Q: A phenylalanine sits in a loop of the target, 2,4-dihydroxyhept-2-ene-1,7-dioic acid aldolase from Alphaproteobacteria, and a nanobody is designed to cover it.

The target sequence, possibly a single domain, is METRLKSSATIPTTEAQRYMVQLCKHFGHKVPATFEGQEGRITFEMGEAAMRASPETLMIISQAADPEGLGRLEQVMASHLKRFAFREPDLAVDWRRGA

The starting nanobody is QVQLQESGGGLVEAGGSLRLSCLGSGLTGSLEVMGWFRQAPGKEREFVASIILDTGETNYADSVKGRFTISRDNAKNTVYLQMSSLKPEDTAVYYCAGADSNGKRVWGQGTQVTVSS

Predicted structure:
């Protein structure tokens, strides 16, 4: 049984759908990325990010095989989200690591 | 490094117009987006408008949509905010801001806009 390390963030924002689509479109030029409705998924070499957009939150679940890969995925997702979230300068991405 | 300087603020009657300018200096080529925020006394700073420097794509807060227009002149490293149909509620310090590809931000020092009734 393969166990993946997980990290999640729930970001309060009314722009969740817009950011999710922007993230998927941006990365889809280089890696597999899909979105449909309120859900999105990006598959990187180091792991996978899954997203769910609601009217008031963006949830991101990052998964990787090891802590270094998970940390890189956290950084990539957070930095790009903050880039797209110009209008929300105080937006923070707080990751919670799971066991 | 990048420095931003706002100008064009002042006192104007309700219904009037003002044009703000934001001049960038230094390594302005590192910026991907510029825009405007405002802060009224006792309130948090809020987004007003932004423009993507390469494409000209704009974004506006709902409260200013249809009344304000953001534009750019890349040759002059300048972004403008044309404000029309001004209301007393638009009274605030207006800040220019820029962001690079990593979302790192730079802020101007602000310019006061006061709309009298």
């Amino acid at each position: 049984m393969e166990t993946r390390l997980k990290s999640s963030a729930t970001i309060p924002t009314t722009e969740a759908q817009r950011y999710m689509v922007q993230l998927c479109k941006h990365f889809g030029h280089k890696v597999p990325a899909t979105f449909e409705g309120q859900e999105g998924r990006i598959t990187f070499e180091m792991g996978e990010a899954a997203m769910r957009a609601s009217p008031e939150t963006l949830m991101i679940i990052s998964q990787a095989a090891d802590p270094e890969g998970l940390g890189r995925l956290e950084q990539v997702m957070a930095s790009h989200l903050k880039r797209f979230a110009f209008r929300e300068p105080d937006l923070a991405v707080d990751w919670r690591r799971g066991a | 490094q990048v420095q931003l300087q706002e100008s064009g603020g002042g006192l104007v009657e309700a219904g009037g117009s003002l044009r703000l300018s934001c001049l960038g200096s230094g390594l302005t080529g590192s910026l991907e987006v510029m825009g405007w925020f405002r802060q009224a006394p006792g309130k948090e700073r809020e987004f007003v408008a932004s423009i993507i420097l390469d494409t000209g794509e704009t974004n506006y807060a709902d409260s200013v949509k249809g009344r304000f227009t953001i534009s750019r002149d890349n040759a002059k490293n300048t972004v403008y905010l044309q404000m029309s149909s001004l209301k007393p509620e638009d009274t605030a310090v207006y800040y220019c801001a820029g962001a690079d590809s990593n979302g790192k931000r730079v802020w101007g020092q602000g310019t006061q806009v006061t709309v009298s009734s």

How do they meet?

A: All structures and binding effects here are computed, with nothing measured in an assay. Numbering is sequential along each chain, with no antibody scheme. The phenylalanine is target F86, surrounded by binder V33, F37, F47, S50, A99 and R105. Binder F37, R105 and W107 also rest against target P89, while binder E32 forms a salt bridge with target R83, on the adjoining helix.

Q: Each candidate puts mutations into the best design so far and is compared with it. Is the predicted effect of G35S with R105G enhancing, neutral or detrimental?

A: Detrimental, so the starting design stays. G35 in CDR1 only grazes target F86, but R105 in CDR3 lies against target F86 and P89 and hydrogen-bonds to the backbone of A85 and F86. Glycine has no side chain to do this, and the candidate has no reliable pose. Either mutation could be responsible.

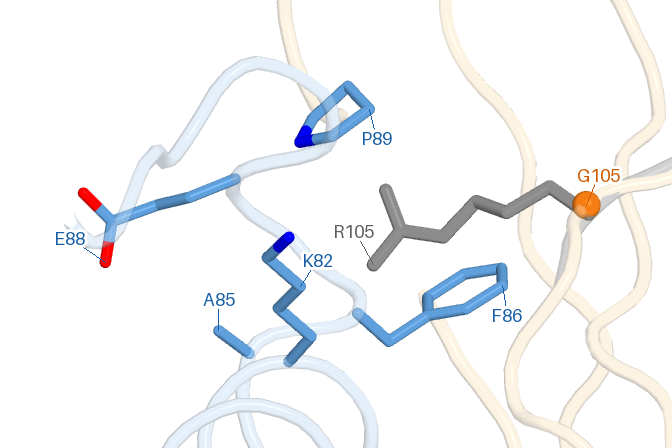
R105G overlaid on the earlier pose near target A85, F86 and P89, with the old side chain gray, the new one orange and target residues blue. Throughout, dashed lines are the polar contacts of just the one model drawn; a bond that most other predictions lack is treated as absent in the text.

Q: Does predicted binding get worse or better with S50L and G103W?

A: Worse, most likely. S50 in CDR2 sits against target F86, and G103 in CDR3 skims target K82 and R83. Both become much larger, and no dependable pose emerges, perhaps because of crowding.

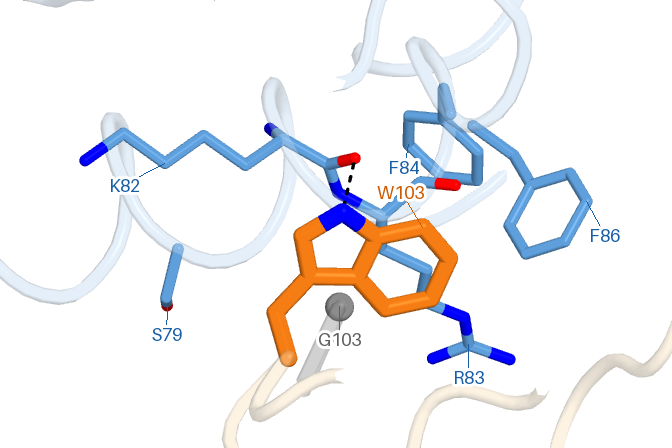
G103W with target S79, K82, R83 and F86.

Q: Might S50R with A97R be expected to bind more poorly?

A: Yes, poorer binding is expected. S50 and, more lightly, A97 in CDR3 both touch target F86. Long, charged arginines seem ill suited to the space around a nonpolar ring, and the candidate's placement is uncertain.

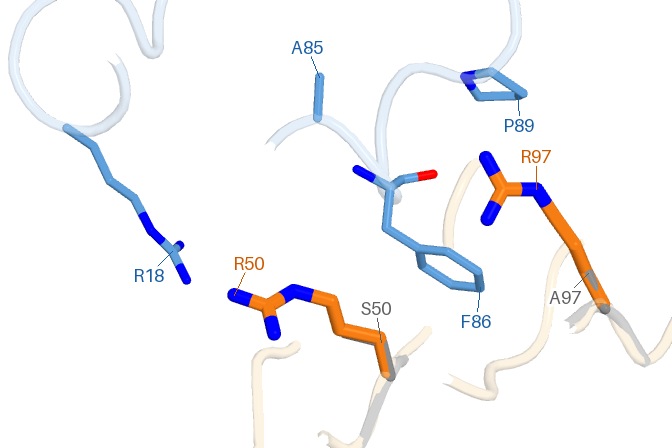
S50R and A97R overlaid on the earlier pose near target F86 and P89.

Q: Up, down or flat: predicted binding after G103K?

A: Flat, so it is not kept. The lysine brushes target Q75 and S79, where glycine brushed K82 and R83. Binder I52 gains contact with target F84, and binder E57 touches target Q22 and forms a salt bridge with R18. However, binder F37 loses target R87, and binder R105 loses its hydrogen bond to target A85. Gains and losses may cancel.

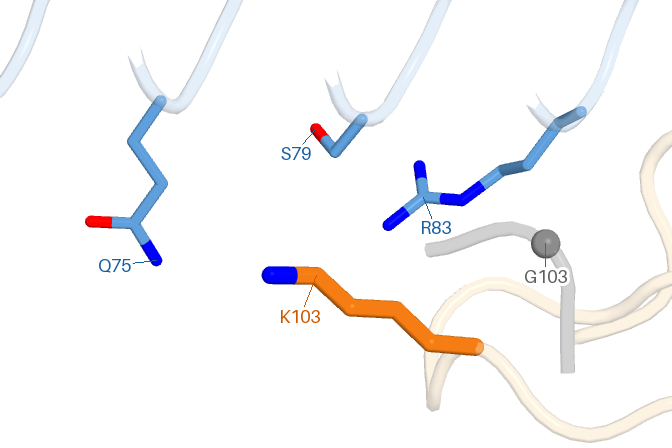
G103K near target Q75, S79 and R83, with the old binder overlaid on the new pose.

Q: How would you classify the predicted effect of M34W with S50W?

A: Detrimental. M34 in CDR1 is at the fringe of target F86, and S50 is right against it. Two tryptophans may be too bulky here, and no convincing complex results. Every S50 replacement so far has a companion mutation, so the case for keeping it small is only suggestive.

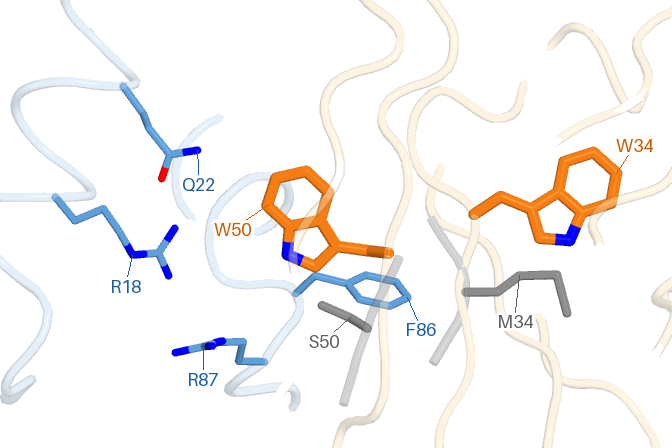
S50W and M34W with target R18, Q22, F86 and R87.

Q: Is binding predicted to get worse or better with E32A and N102S?

A: Better, most likely, and this becomes the best design so far. In CDR1, A32 still rests against target R83 but gives up the glutamate's salt bridge. In CDR3, S102 grazes target S79 just as asparagine does. Exposed salt bridges often contribute little, because water competes for both charges. That could make the loss affordable, but the contacts do not explain the gain or say which mutation supplies it.

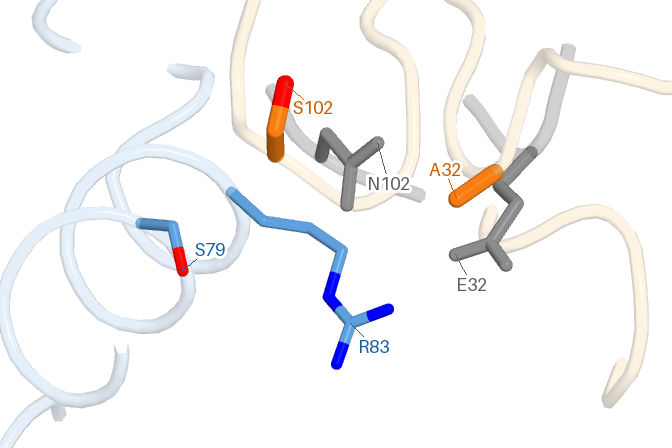
E32A and N102S with target S79 and R83.

Q: With A32 and S102 carried forward, might G35K and E57M be expected to weaken binding?

A: Yes, far poorer binding is expected, with no trustworthy pose. G35K puts a long, charged side chain beside target F86. E57M in CDR2 removes an acid in slight contact with target R18 and Q22. Either could hurt.

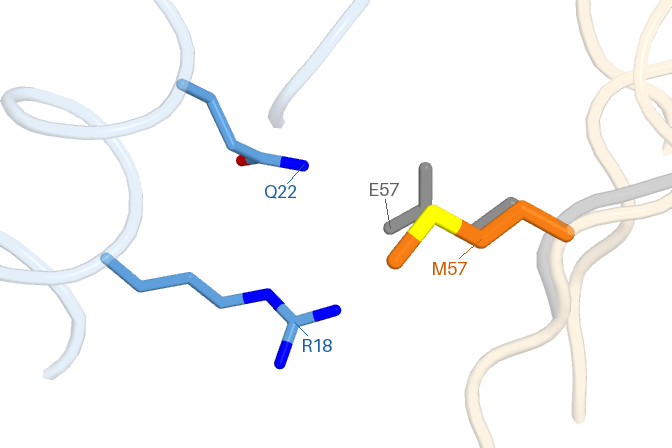
E57M overlaid on the earlier pose near target R18 and Q22.

Q: Up, down or flat in the predictions after G35F and S101Q?

A: Far down. S101 in CDR3 makes only glancing contact with target S79 and R83. A phenylalanine at binder position 35 could in principle stack with target F86, but the candidate finds no clear pose, perhaps because there is no room for another ring.

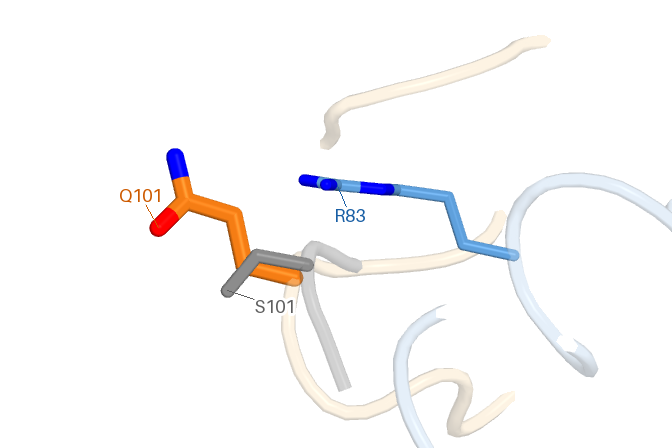
S101Q overlaid on the earlier pose near target R83.

Q: Enhancing, neutral or detrimental: the computed effect of G35N with N59K?

A: Strongly detrimental, and the binding arrangement is unresolved. N59 in CDR2 now lies at the edge of target R18 and R87, which could repel a lysine. G35N also adds a polar side chain next to target F86, so the cause is ambiguous.

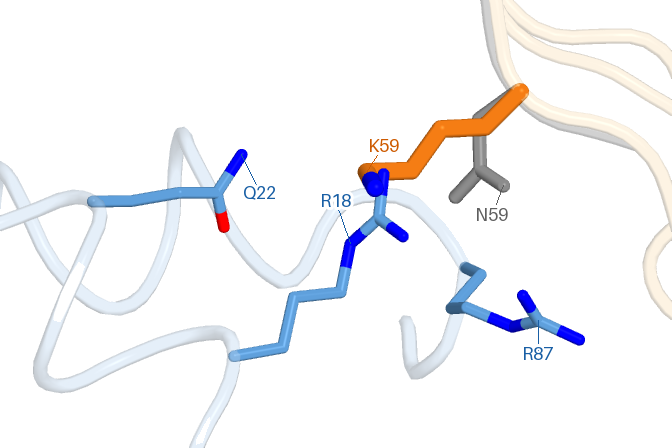
N59K overlaid on the earlier pose near target R18, Q22 and R87.

Q: Does modelled binding get worse or better with D100T and S101Y?

A: Better, most likely, making this the best design so far. Both are in CDR3. T100 skims target R83 much as aspartate does, while Y101 lies against R83, which serine hardly reaches. Aromatic rings pair well with arginine's flat, charged end, though the improvement cannot be assigned to one mutation.

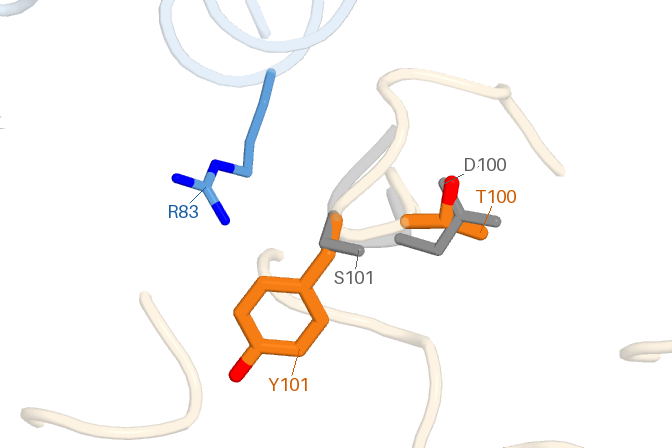
S101Y and D100T with target R83.

Q: With T100 and Y101 retained, might A99D be expected to bind more poorly?

A: Yes, far more poorly. A99 in CDR3 presses its methyl group against target F86, and with aspartate there is no credible pose. Burying a charge against a nonpolar ring probably costs it water without offering a partner in return.

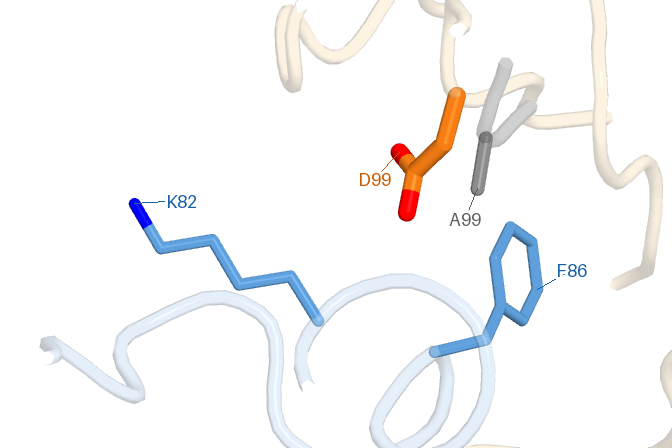
A99D with target K82 and F86.

Q: Predicted binding after S102T: up, down or flat?

A: Flat, and serine stays. Both side chains just brush target S79, so the added methyl group apparently finds little to do.

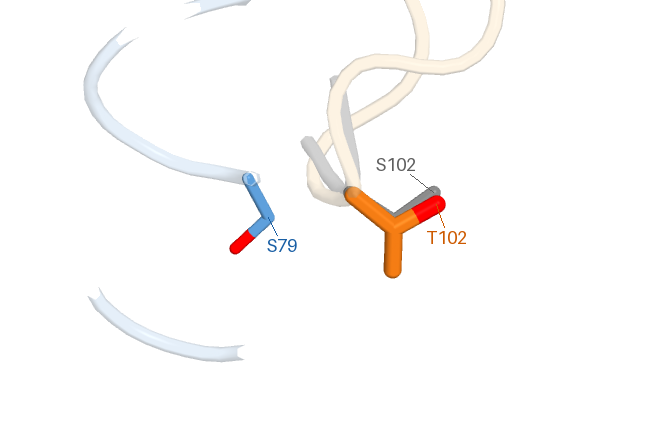
S102T with target S79.

Q: How do the predictions classify A32L with G35P?

A: As strongly detrimental, with no settled pose. Leucine adds bulk where A32 meets target R83. Proline replaces the flexible glycine near target F86 and removes a backbone hydrogen-bond donor, which could distort the binder's strand. The two effects cannot be separated.

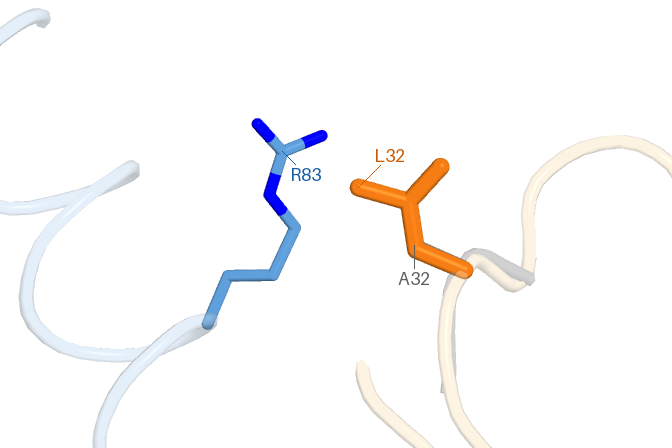
A32L overlaid on the earlier pose near target R83.

Q: Worse or better predicted binding with G35A and G103M?

A: Much worse, most likely, and the binder's position is uncertain. G103 skirts target S79, K82 and R83. Since a lysine there is tolerated in an earlier candidate, suspicion leans toward the added methyl group beside target F86, though methionine is not cleared.

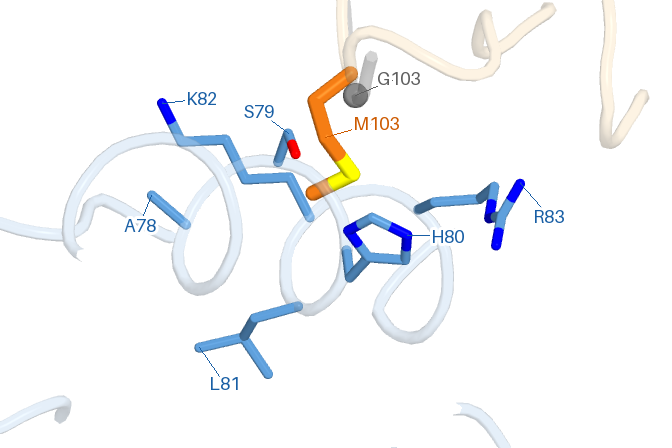
G103M overlaid on the earlier pose near target S79, K82 and R83.

Q: Might V33S with G103Y be expected to bind more poorly?

A: Yes, far poorer binding is expected, with no reliable complex. V33 in CDR1 gives target F86 a nonpolar surface that serine cannot match. Tyrosine also brings a rigid ring to where G103 passes the target helix, so either may be at fault.

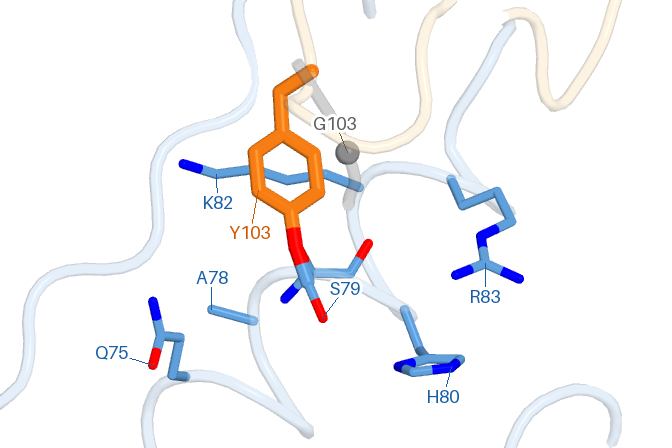
G103Y with target Q75, S79, K82 and R83.

Q: Up, down or flat for computed binding after Y101L?

A: Flat, so tyrosine stays. Leucine only grazes target S79 and R83, giving up the closer contact with R83 at no clear cost. The aromatic ring therefore seems dispensable, which cautions against crediting it with the earlier gain.

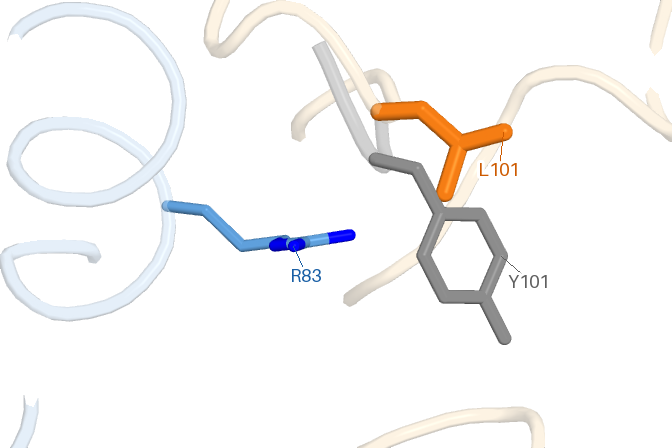
Y101L with target R83.

Q: Classify the predicted effect of G35V.

A: Strongly detrimental. Replacing this glycine alone is enough to leave no dependable pose, even though valine is nonpolar like target F86. Glycine probably leaves the space that the ring occupies, which would fit the poor predictions for every candidate mutated at this position.

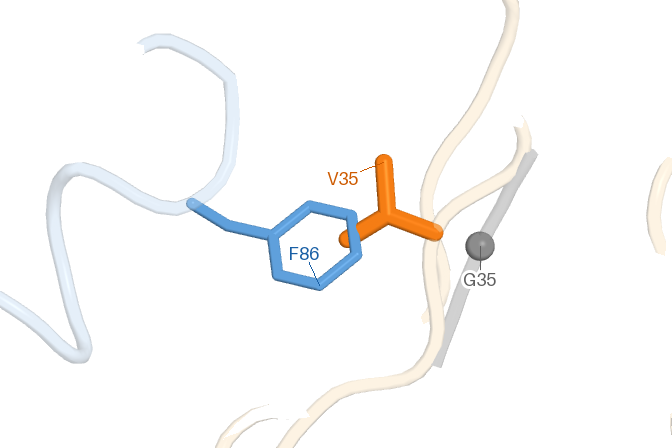
G35V overlaid on the earlier pose near target F86.

Q: Does predicted binding get worse or better with A99V?

A: Much better, most likely, and the mutation is kept. V99 holds alanine's contact with target F86 and also reaches target R83, although binder R105 loses a hydrogen bond to the backbone of target K82. Valine probably fills spare room with nonpolar surface. Aspartate is similar in size yet fares far worse, so chemistry seems to matter as well as bulk.

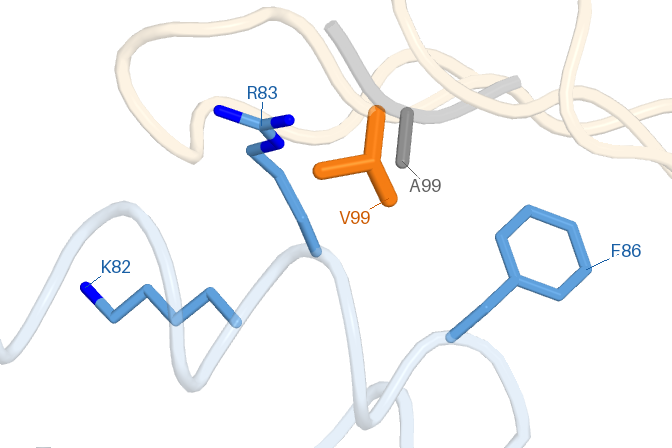
A99V with target K82, R83 and F86.

Q: Which design is best overall?

A: The one carrying E32A, A99V, D100T, S101Y and N102S. It is predicted to bind far better than the starting design, and its interface is modelled with confidence.

Its sequence is QVQLQESGGGLVEAGGSLRLSCLGSGLTGSLAVMGWFRQAPGKEREFVASIILDTGETNYADSVKGRFTISRDNAKNTVYLQMSSLKPEDTAVYYCAGVTYSGKRVWGQGTQVTVSS

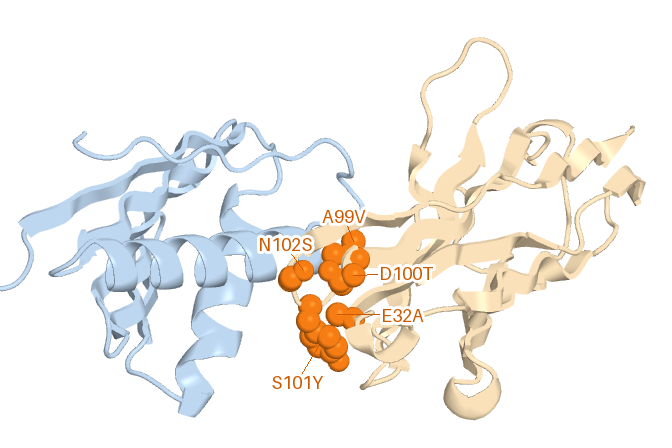
The whole final complex, with the target pale blue, the binder pale orange and side chains that differ from the start as orange spheres.

Q: What does this target want from a binder?

A: The predictions favor a snug, largely nonpolar pocket for target F86. Binder V33, F37, F47, S50, A97 and V99 line it, with valine at 99 the clearest single gain and glycine at 35 apparently leaving room. Binder R105 hydrogen-bonds to the backbone of target F86 and joins framework residues F37 and W107 against target P89, while binder F37 and F47 cover target R87.

Target R83 is met by the uncharged binder residues A32, V99 and Y101, and seems to need no salt bridge. The binder's rim is more forgiving, accepting leucine at 101, threonine at 102 and, in an earlier design, lysine at 103.

Above all, the predictions favor avoiding any side chain at binder position 35 and an acid at 99. More tentatively, since those mutations come only in pairs, they favor keeping S50 and A97 small, V33 nonpolar and R105 in place.